The target was a DUF4440 domain-containing protein from Bacteroidota, possibly a single domain of it.

Target sequence: MKYFFVLILLGSLTANAQKEEENVKTPIQALFDGMRKADTALMRSSFAPNAQLQTIAKNKEGQMIVRSENIEEFIVSVAKAKEGALDERIKYDAIKIDADLASVWTPYQFYYNSAFSHCGVNSFQLVRLNGQWKIQYIIDTRRKQGCEGQ

Starting minibinder: QDELDSEEFAEIVEDFIEFARENIDDEEDLEEAIAQARQIEADGGDLGDLQAYFYMMFPDLADEFKEFLKKFQ

Predicted complex (target, then binder):
């Protein structure tokens, strides 16, 4: 009796945590599915208000910098591609959740018109707003060397 | 109309190649960008396809590319 109740409680906590991890994935999947479909409404639905997209890059002087992208300009620009042209394939390496905050680490490989282009990692911060997870922040890296399976 | 758009895009691609030579420092990235712009042209693509490609591939040059795009407004 005692051990049976403990096992049920542990199973319920694990199932709830897995369910919340799937909920955190929803806006991330919406972003990349939206990019594949050239679907601006789907991509826009993935972001929180005042969300920020950044990339780590080198400038012309060879200095490492962080560049910010305007979310609406990004959405409109990438949606100009033909459907299926933009294909970012991710893994969920880590998902950490504390209340209404989630951090997600997604290694990725990007394919343009079905050809391998580059890889890197997306670092996501998500917030739960009105019961729904939204992307508040993305910063990424990118490289053409040392990509898994390439 | 499609014929005029094709000739206009061919000129845009040549202007883009000049832009790429001026702004993309890595030789392999430059060669790839030129090849992709020509492939977009050969496939019957347009400025939108080129814009989507460039925003995904060279976010570090987004400001420079916005300035380039002003030529075609």
């Amino acid at each position: 009796m005692k051990y049976f109740f403990v096992l049920i409680l542990l199973g319920s906590l694990t199932a709830n945590a897995q369910k919340e991890e799937e909920n955190v994935k929803t806006p991330i999947q919406a972003l990349f599915d939206g990019m594949r479909k050239a679907d601006t409404a789907l991509m826009r639905s993935s972001f929180a208000p005042n969300a920020q997209l950044q990339t780590i890059a080198k400038n012309k002087e060879g200095q490492m910098i962080v560049r910010s992208e305007n979310i609406e300009e990004f959405i409109v620009s990438v949606a100009k591609a033909k459907e299926g042209a933009l294909d970012e394939r991710i893994k969920y390496d880590a998902i950490k959740i504390d209340a209404d905050l989630a951090s997600v680490w997604t290694p990725y490989q990007f394919y343009y018109n079905s050809a391998f282009s580059h890889c890197g990692v997306n670092s996501f911060q998500l917030v739960r707003l009105n019961g729904q997870w939204k992307i508040q922040y993305i910063i990424d890296t990118r490289r053409k060397q040392g990509c898994e399976g390439q | 109309q499609d014929e005029l758009d094709s000739e206009e895009f061919a000129e845009i691609v040549e202007d883009f190649i000049e832009f790429a030579r001026e702004n993309i420092d890595d030789e392999e990235d430059l060669e790839e960008a030129i090849a992709q712009a020509r492939q977009i042209e050969a496939d019957g693509g347009d400025l939108g396809d080129l814009q989507a490609y460039f925003y995904m591939m060279f976010p570090d040059l987004a400001d420079e590319f916005k300035e380039f795009l002003k030529k075609f407004q």

All structures and binding outcomes here were computed, and none was checked by experiment.

## Round 1: Y53P

Y53P on the binder: predicted binding was far down against the starting design, the first template. Y53, in helix 3, lay against target Y112, and proline still reached it. Elsewhere, binder D49 lost its hydrogen bond to the backbone of target K82, and binder M57 left target F110. Proline has no backbone NH to donate within a helix, so it probably disturbed the helix carrying these residues.

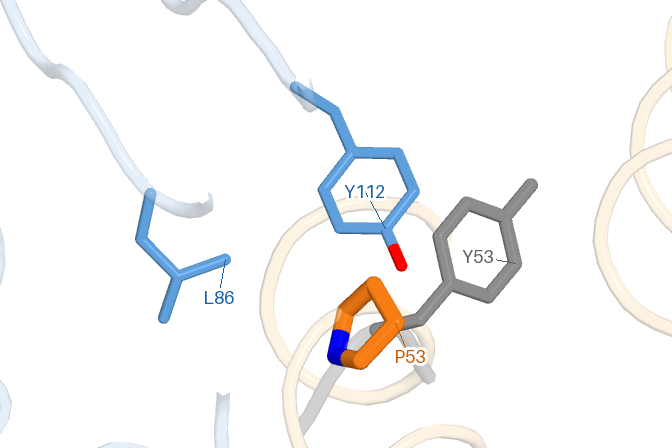
Binder swap Y53P near target L86 and Y112, with the old side chain in gray, the new one in orange and target residues in blue. Dashes in these pictures mark polar contacts in a single prediction; only those that persist from model to model count as bonds in the text.

## Round 2: E22Y

With E22Y, predicted binding came out about equal to the template's. This helix 1 position only grazed target K60, whether it held glutamate or tyrosine. Neither the charge nor the ring seemed to matter so near the edge, and the template was unchanged.

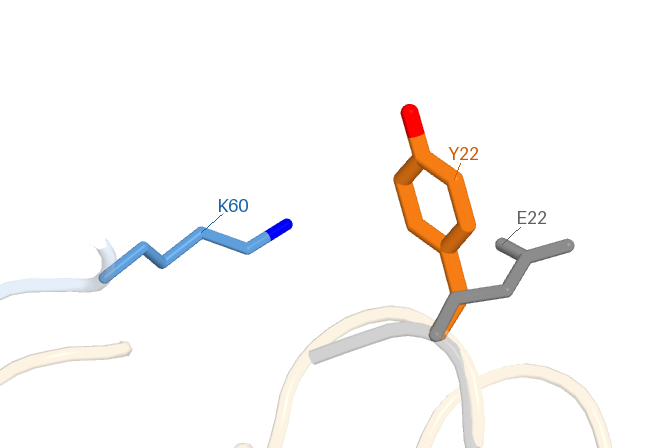
Binder swap E22Y beside target K60.

## Round 3: D60Q

With D60Q, predicted binding improved greatly, and this design became the template. Binder D60, in the loop after helix 3, rested against target A57. Glutamine kept that contact and added a hydrogen bond to the backbone of target K58. It is longer than aspartate and can donate hydrogen bonds, which plausibly suited the target's strand here.

The surroundings shifted too. Binder D25 met target G62, and binder M57 gained a backbone hydrogen bond to target R142 while leaving target S117. Binder P59 reached target E69 but lost its backbone hydrogen bond to target R67.

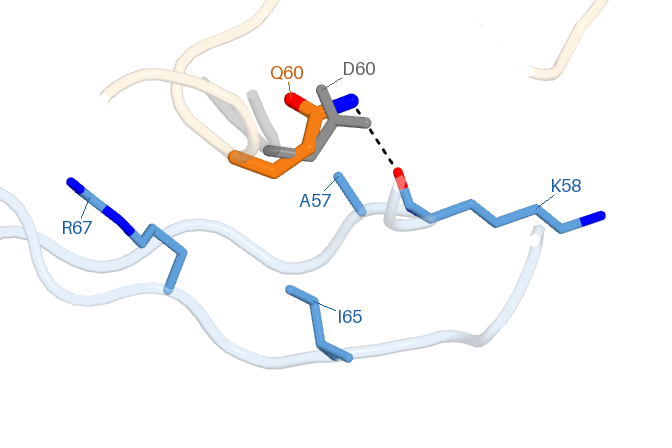
Binder swap D60Q among target A57, K58, I65 and R67.

## Round 4: D49L

With D49L applied, binding to the target was predicted to be sharply reduced. D49, in binder helix 3, formed a salt bridge with target K82. Leucine gave that up for a contact with target A81, and nearby binder Q51 moved its hydrogen bond from target S77 to K80. A nonpolar contact was apparently a poor substitute for pairing with the lysine, and the template kept D49.

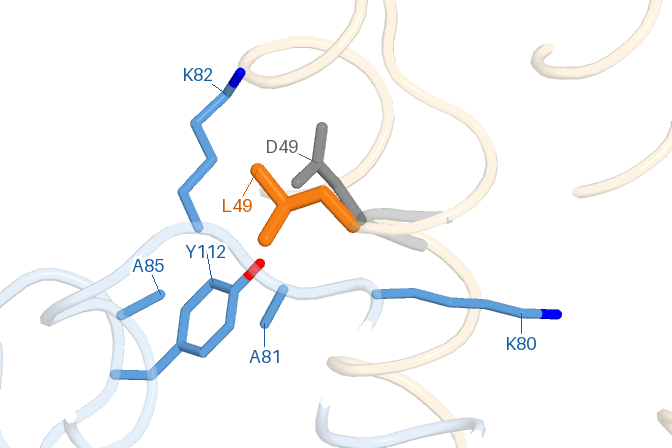
Binder swap D49L with target K80, A81, K82, A85 and Y112.

## Round 5: Y53F

Y53F on the binder: predicted binding was flat against the template. Phenylalanine sat against target Y112 as tyrosine had. In binder helix 2, E28 and E32 gained hydrogen bonds to target Q145 and S117 respectively, while D29 lost its salt bridge with target K144. The hydroxyl therefore looked dispensable, given an aromatic ring and an intact helix. The swap was not carried forward.

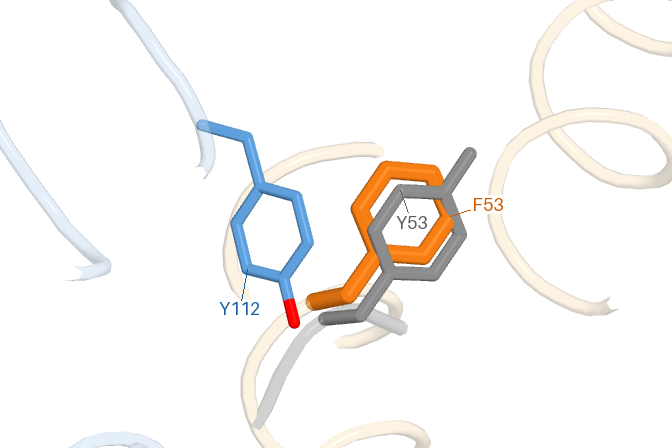
Binder swap Y53F next to target Y112.

## Round 6: E64W

With E64W, predicted binding came out much weaker than the template's. E64, in binder helix 4, only brushed target K60, and tryptophan found no lasting partner on the target. Binder D25 lost touch with target G62, while binder M57 regained target S117. These small changes did not explain so large a drop. The template kept E64.

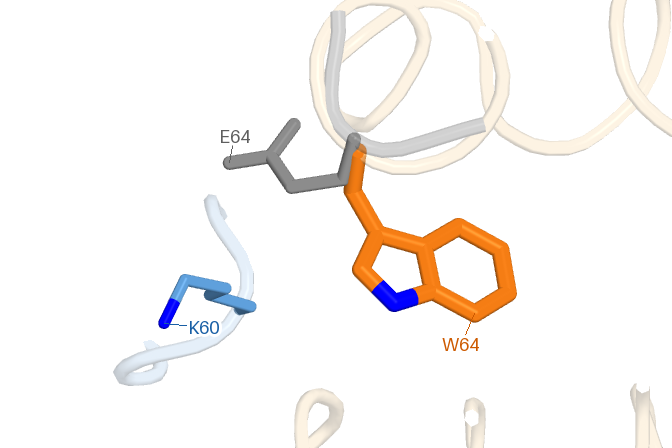
Binder swap E64W near target K60.

## Round 7: A52Q

With A52Q, predicted binding weakened severely, and the swap was dropped. A52, in binder helix 3, nestled against target V78 and A81. With glutamine there, the binder could not be placed reliably on the target, so no new contacts could be read. The likely cause was a long polar side chain in a nonpolar space that fitted little more than a methyl group.

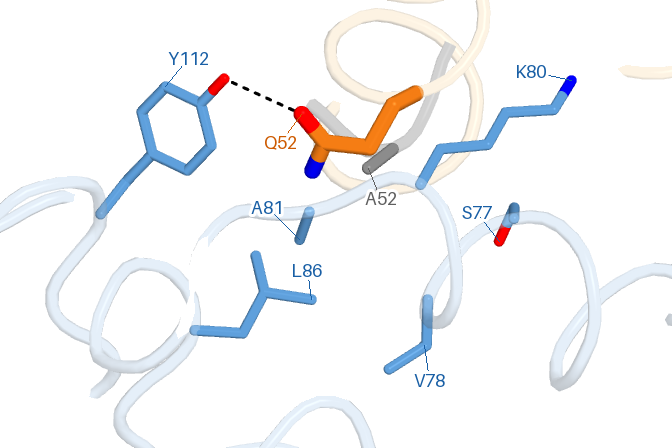
Binder swap A52Q among target S77, V78, K80, A81, L86 and Y112.

## Round 8: N23M

With N23M applied, binding to the target was predicted to be maintained. N23, in binder helix 1, had hydrogen-bonded to target K60 in the starting design but only skimmed it in the template. Methionine did the same, so there was probably little to gain or lose. The template stayed as it was.

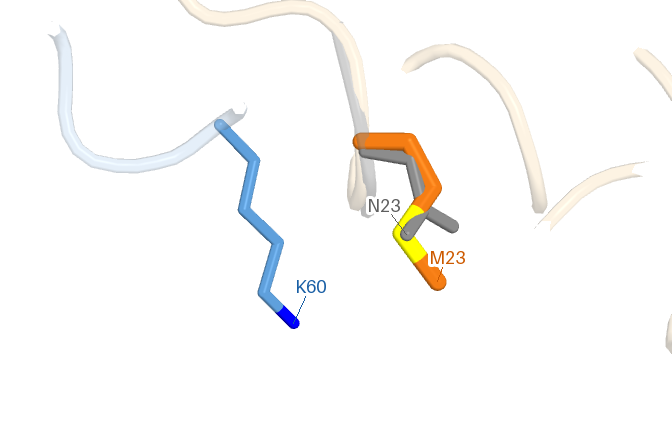
Binder swap N23M beside target K60.

## Round 9: E28D

E28D on the binder: predicted binding was level with the template. Both acids at this helix 2 position made only glancing contact with target K144. Elsewhere, binder D46 gained a salt bridge with target K82 and binder P59 recovered its backbone hydrogen bond to target R67. Those additions brought no clear benefit, and the swap was not kept.

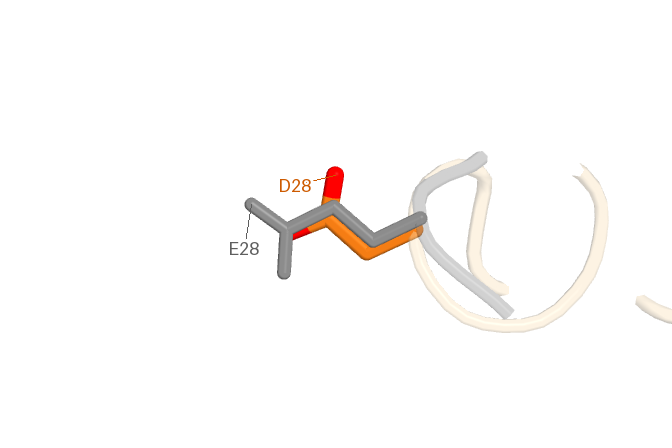
Binder swap E28D, with no target residue close enough to be drawn.

## Round 10: D25E+A52K

With D25E+A52K, predicted binding came out far weaker than the template's, and both swaps were discarded. Binder D25, in the loop after helix 1, had touched target K60 and G62, and binder A52 had fitted against target V78 and A81. The variant had no dependable bound arrangement. Crowding by lysine was the likelier cause, since glutamine alone at binder position 52 had done similar harm, but D25E was not tested separately.

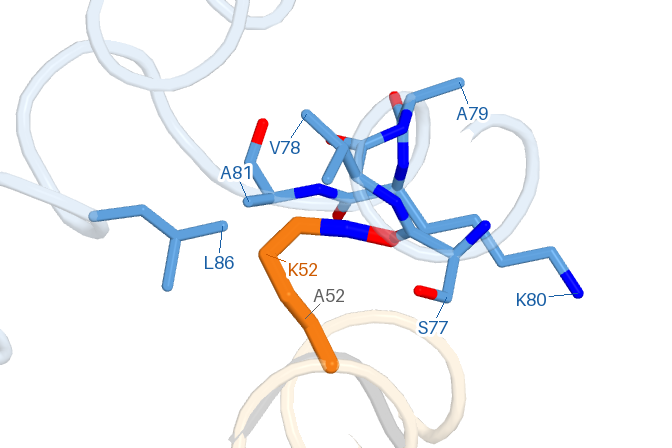
Binder swap A52K among target S77, V78, A79, K80, A81 and L86.

## Round 11: E28M

With E28M, predicted binding held steady. The glutamate in binder helix 2 had been at the fringe of target K144, and methionine was just as marginal beside target Q145. Removing the charge mattered no more than shortening the side chain had, which suggested a tolerant rim position. The template kept E28.

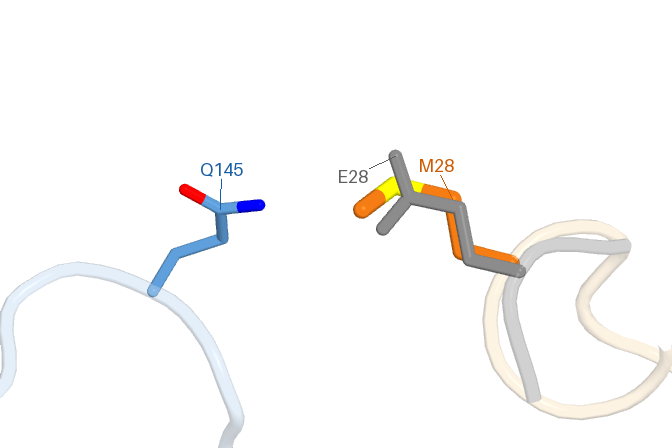
Binder swap E28M near target Q145.

## Round 12: L61E

With L61E applied, binding to the target was predicted to be reduced. L61, in the binder loop after helix 3, lightly touched target K60. Glutamate might have paired with that lysine, but made no stable target contact. Binder P59 left target E69 and regained its backbone hydrogen bond to target R67, while binder D25 left target G62. Leucine may have helped to seat the loop, though the contacts did not settle this. The template kept L61.

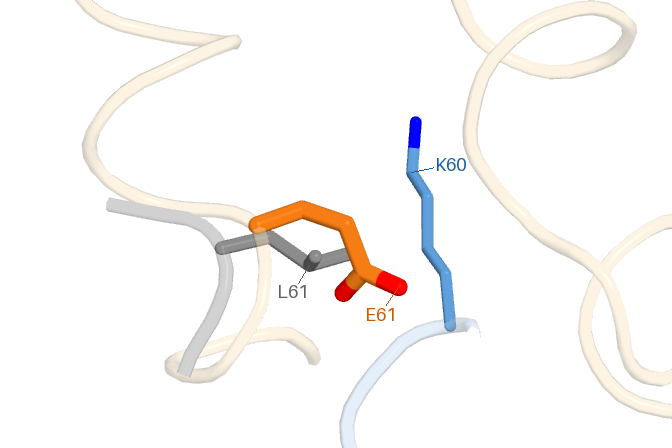
Binder swap L61E near target K60.

## Round 13: D49N

D49N on the binder: predicted binding was down against the template. Asparagine preserved the size of this helix 3 residue but removed its charge. The salt bridge with target K82 gave way to a hydrogen bond with the backbone of target K80, and binder Q51 no longer lay snugly against target S77 and K80. The loss was milder than with leucine, suggesting that polar contacts only partly replaced the charge pair. D49 stayed.

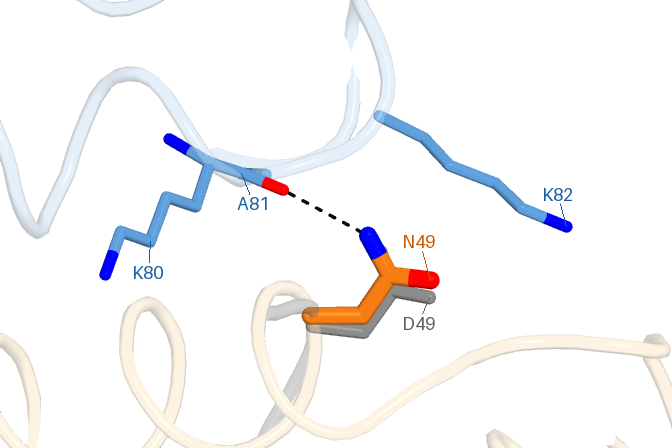
Binder swap D49N with target K80, A81 and K82.

## Round 14: Q51N+A52L

With Q51N+A52L, predicted binding came out far below the template's, and neither swap was kept. In binder helix 3, Q51 had hydrogen-bonded to target S77 and leaned on target K80, while A52 met target V78 and A81. The modelled binder no longer had a trustworthy position on the target. Leucine is nonpolar, so size was the feature shared by all the replacements for A52. That pointed to crowding, although shortening Q51 could also have contributed.

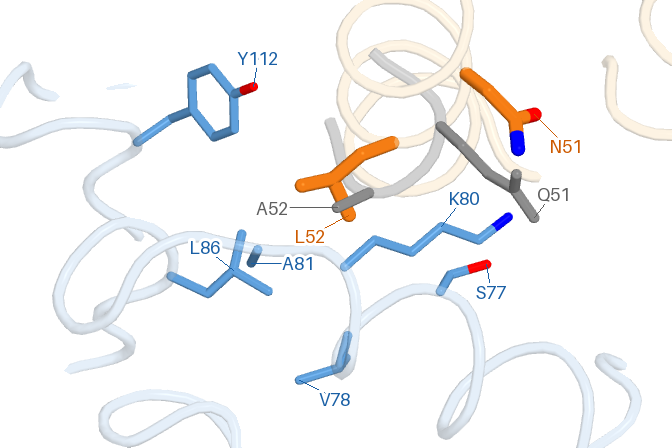
Binder swaps Q51N+A52L among target S77, V78, K80, A81, L86 and Y112.

## Round 15: M56Q

With M56Q, predicted binding weakened. M56, in binder helix 3, reached into a hydrophobic pocket formed by target M35, F74, V78, L86 and F110. Glutamine kept the backbone hydrogen bond to target R142, but of the pocket residues it touched only L86 and F110. Binder Q51 and A52 also slipped from target S77 and V78 respectively. An amide of similar length apparently suited the pocket less well than methionine's nonpolar tip, and M56 stayed.

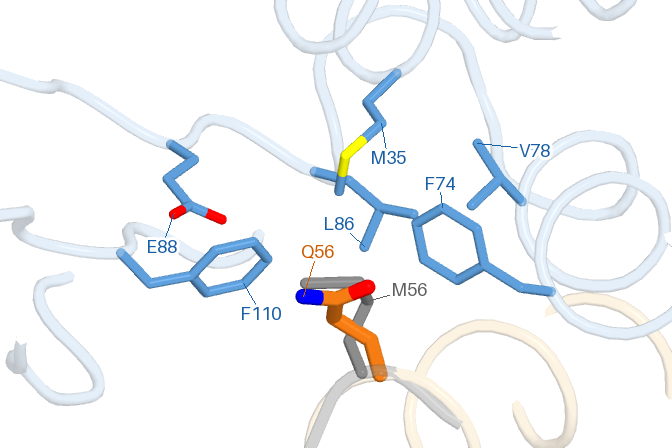
Binder swap M56Q with target M35, F74, V78, L86, E88 and F110.

## Round 16: D49P+Y55F

With D49P+Y55F applied, binding to the target was predicted to be reduced, so the template stood. Both positions were in binder helix 3. Proline lost the salt bridge with target K82 and only grazed target K80 and Y112. Phenylalanine kept just a faint version of tyrosine's contact with target S77, and binder Q51 left that serine too. The result matched the other losses of the D49 charge, but the share due to Y55F could not be separated.

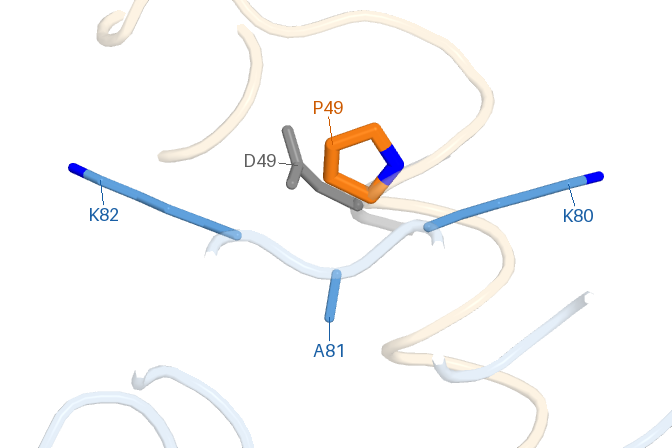
Binder swap D49P beside target K80, A81 and K82.

## Round 17: I17A+M57E

I17A+M57E on the binder: predicted binding was up, and this design became the template. Position 17, in binder helix 1, had no persistent target contact before or after. M57, in binder helix 3, had lain against target F110 and H118. Glutamate left F110 but stayed against H118, hydrogen-bonded to target S117 and H118, and formed a salt bridge with target K144. The backbone hydrogen bond to target R142 remained.

In helix 2, binder D29 traded its salt bridge with target K144 for simple contact, and binder E28 gained a hydrogen bond to target Q145. An acid suited to this polar, positively charged patch was the most plausible source of the gain, but neither swap was tested alone.

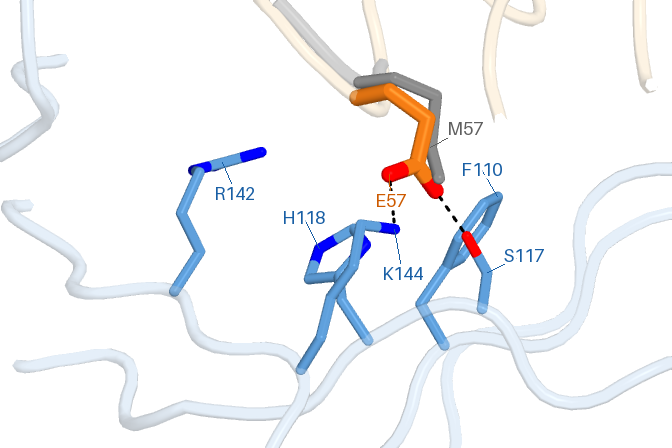
Binder swap M57E among target F110, S117, H118, R142 and K144.

## Round 18: E28L

With E28L, predicted binding came out about the same as the new template's. Leucine in binder helix 2 replaced the hydrogen bond to target Q145 with nonpolar contact along target K144 and Q145. Either kind of contact seemed to serve at this rim position, and the swap was not kept.

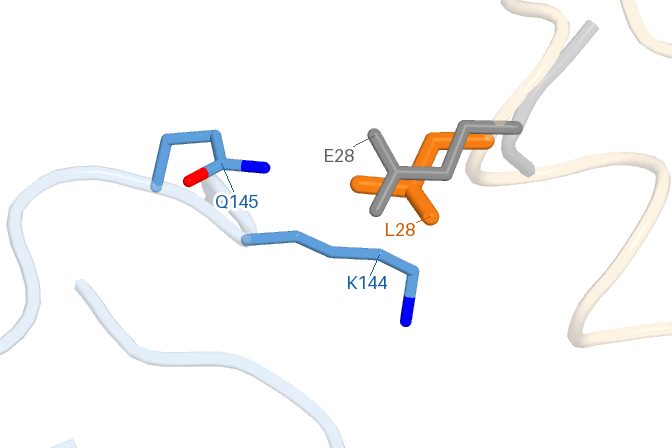
Binder swap E28L beside target K144 and Q145.

## The best design

The best design was the round 17 template, carrying I17A+M57E+D60Q. Its predicted binding was far better than the starting design's, and its interface was modelled with confidence.

Final sequence: QDELDSEEFAEIVEDFAEFARENIDDEEDLEEAIAQARQIEADGGDLGDLQAYFYMEFPQLADEFKEFLKKFQ

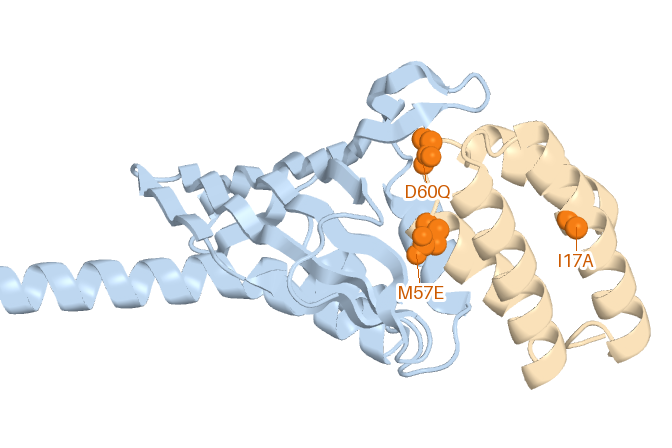
The whole final complex, with the target in pale blue, the binder in pale orange and the side chains that differ from the start as orange spheres.

## What the predictions favored

Binder helix 3 and the loop after it carried most of the interface. At the center, the predictions favored nonpolar M56 in the pocket of target M35, F74, V78, L86 and F110, with a small A52 against target V78 and A81. At binder position 53, either tyrosine or phenylalanine served against target Y112.

Around that center they favored matched polar groups: binder D49 for target K82, binder Q60 for the backbone of target K58, and probably binder E57 for target S117, H118 and K144, although it arrived together with I17A. Binder Q51 and Y55 lay against target S77 but were never changed alone. The salt bridges from binder D63 and K66 to target R67 and E73 went untested. Binder positions 22, 23 and 28 tolerated the swaps tried, without gain.

On the binder, the predictions argued against anything larger than alanine at 52, proline at 53, a polar side chain at 56 and removal of the charge at 49. They also disfavored L61E and E64W, so slight contact with the target did not by itself make a position safe to change.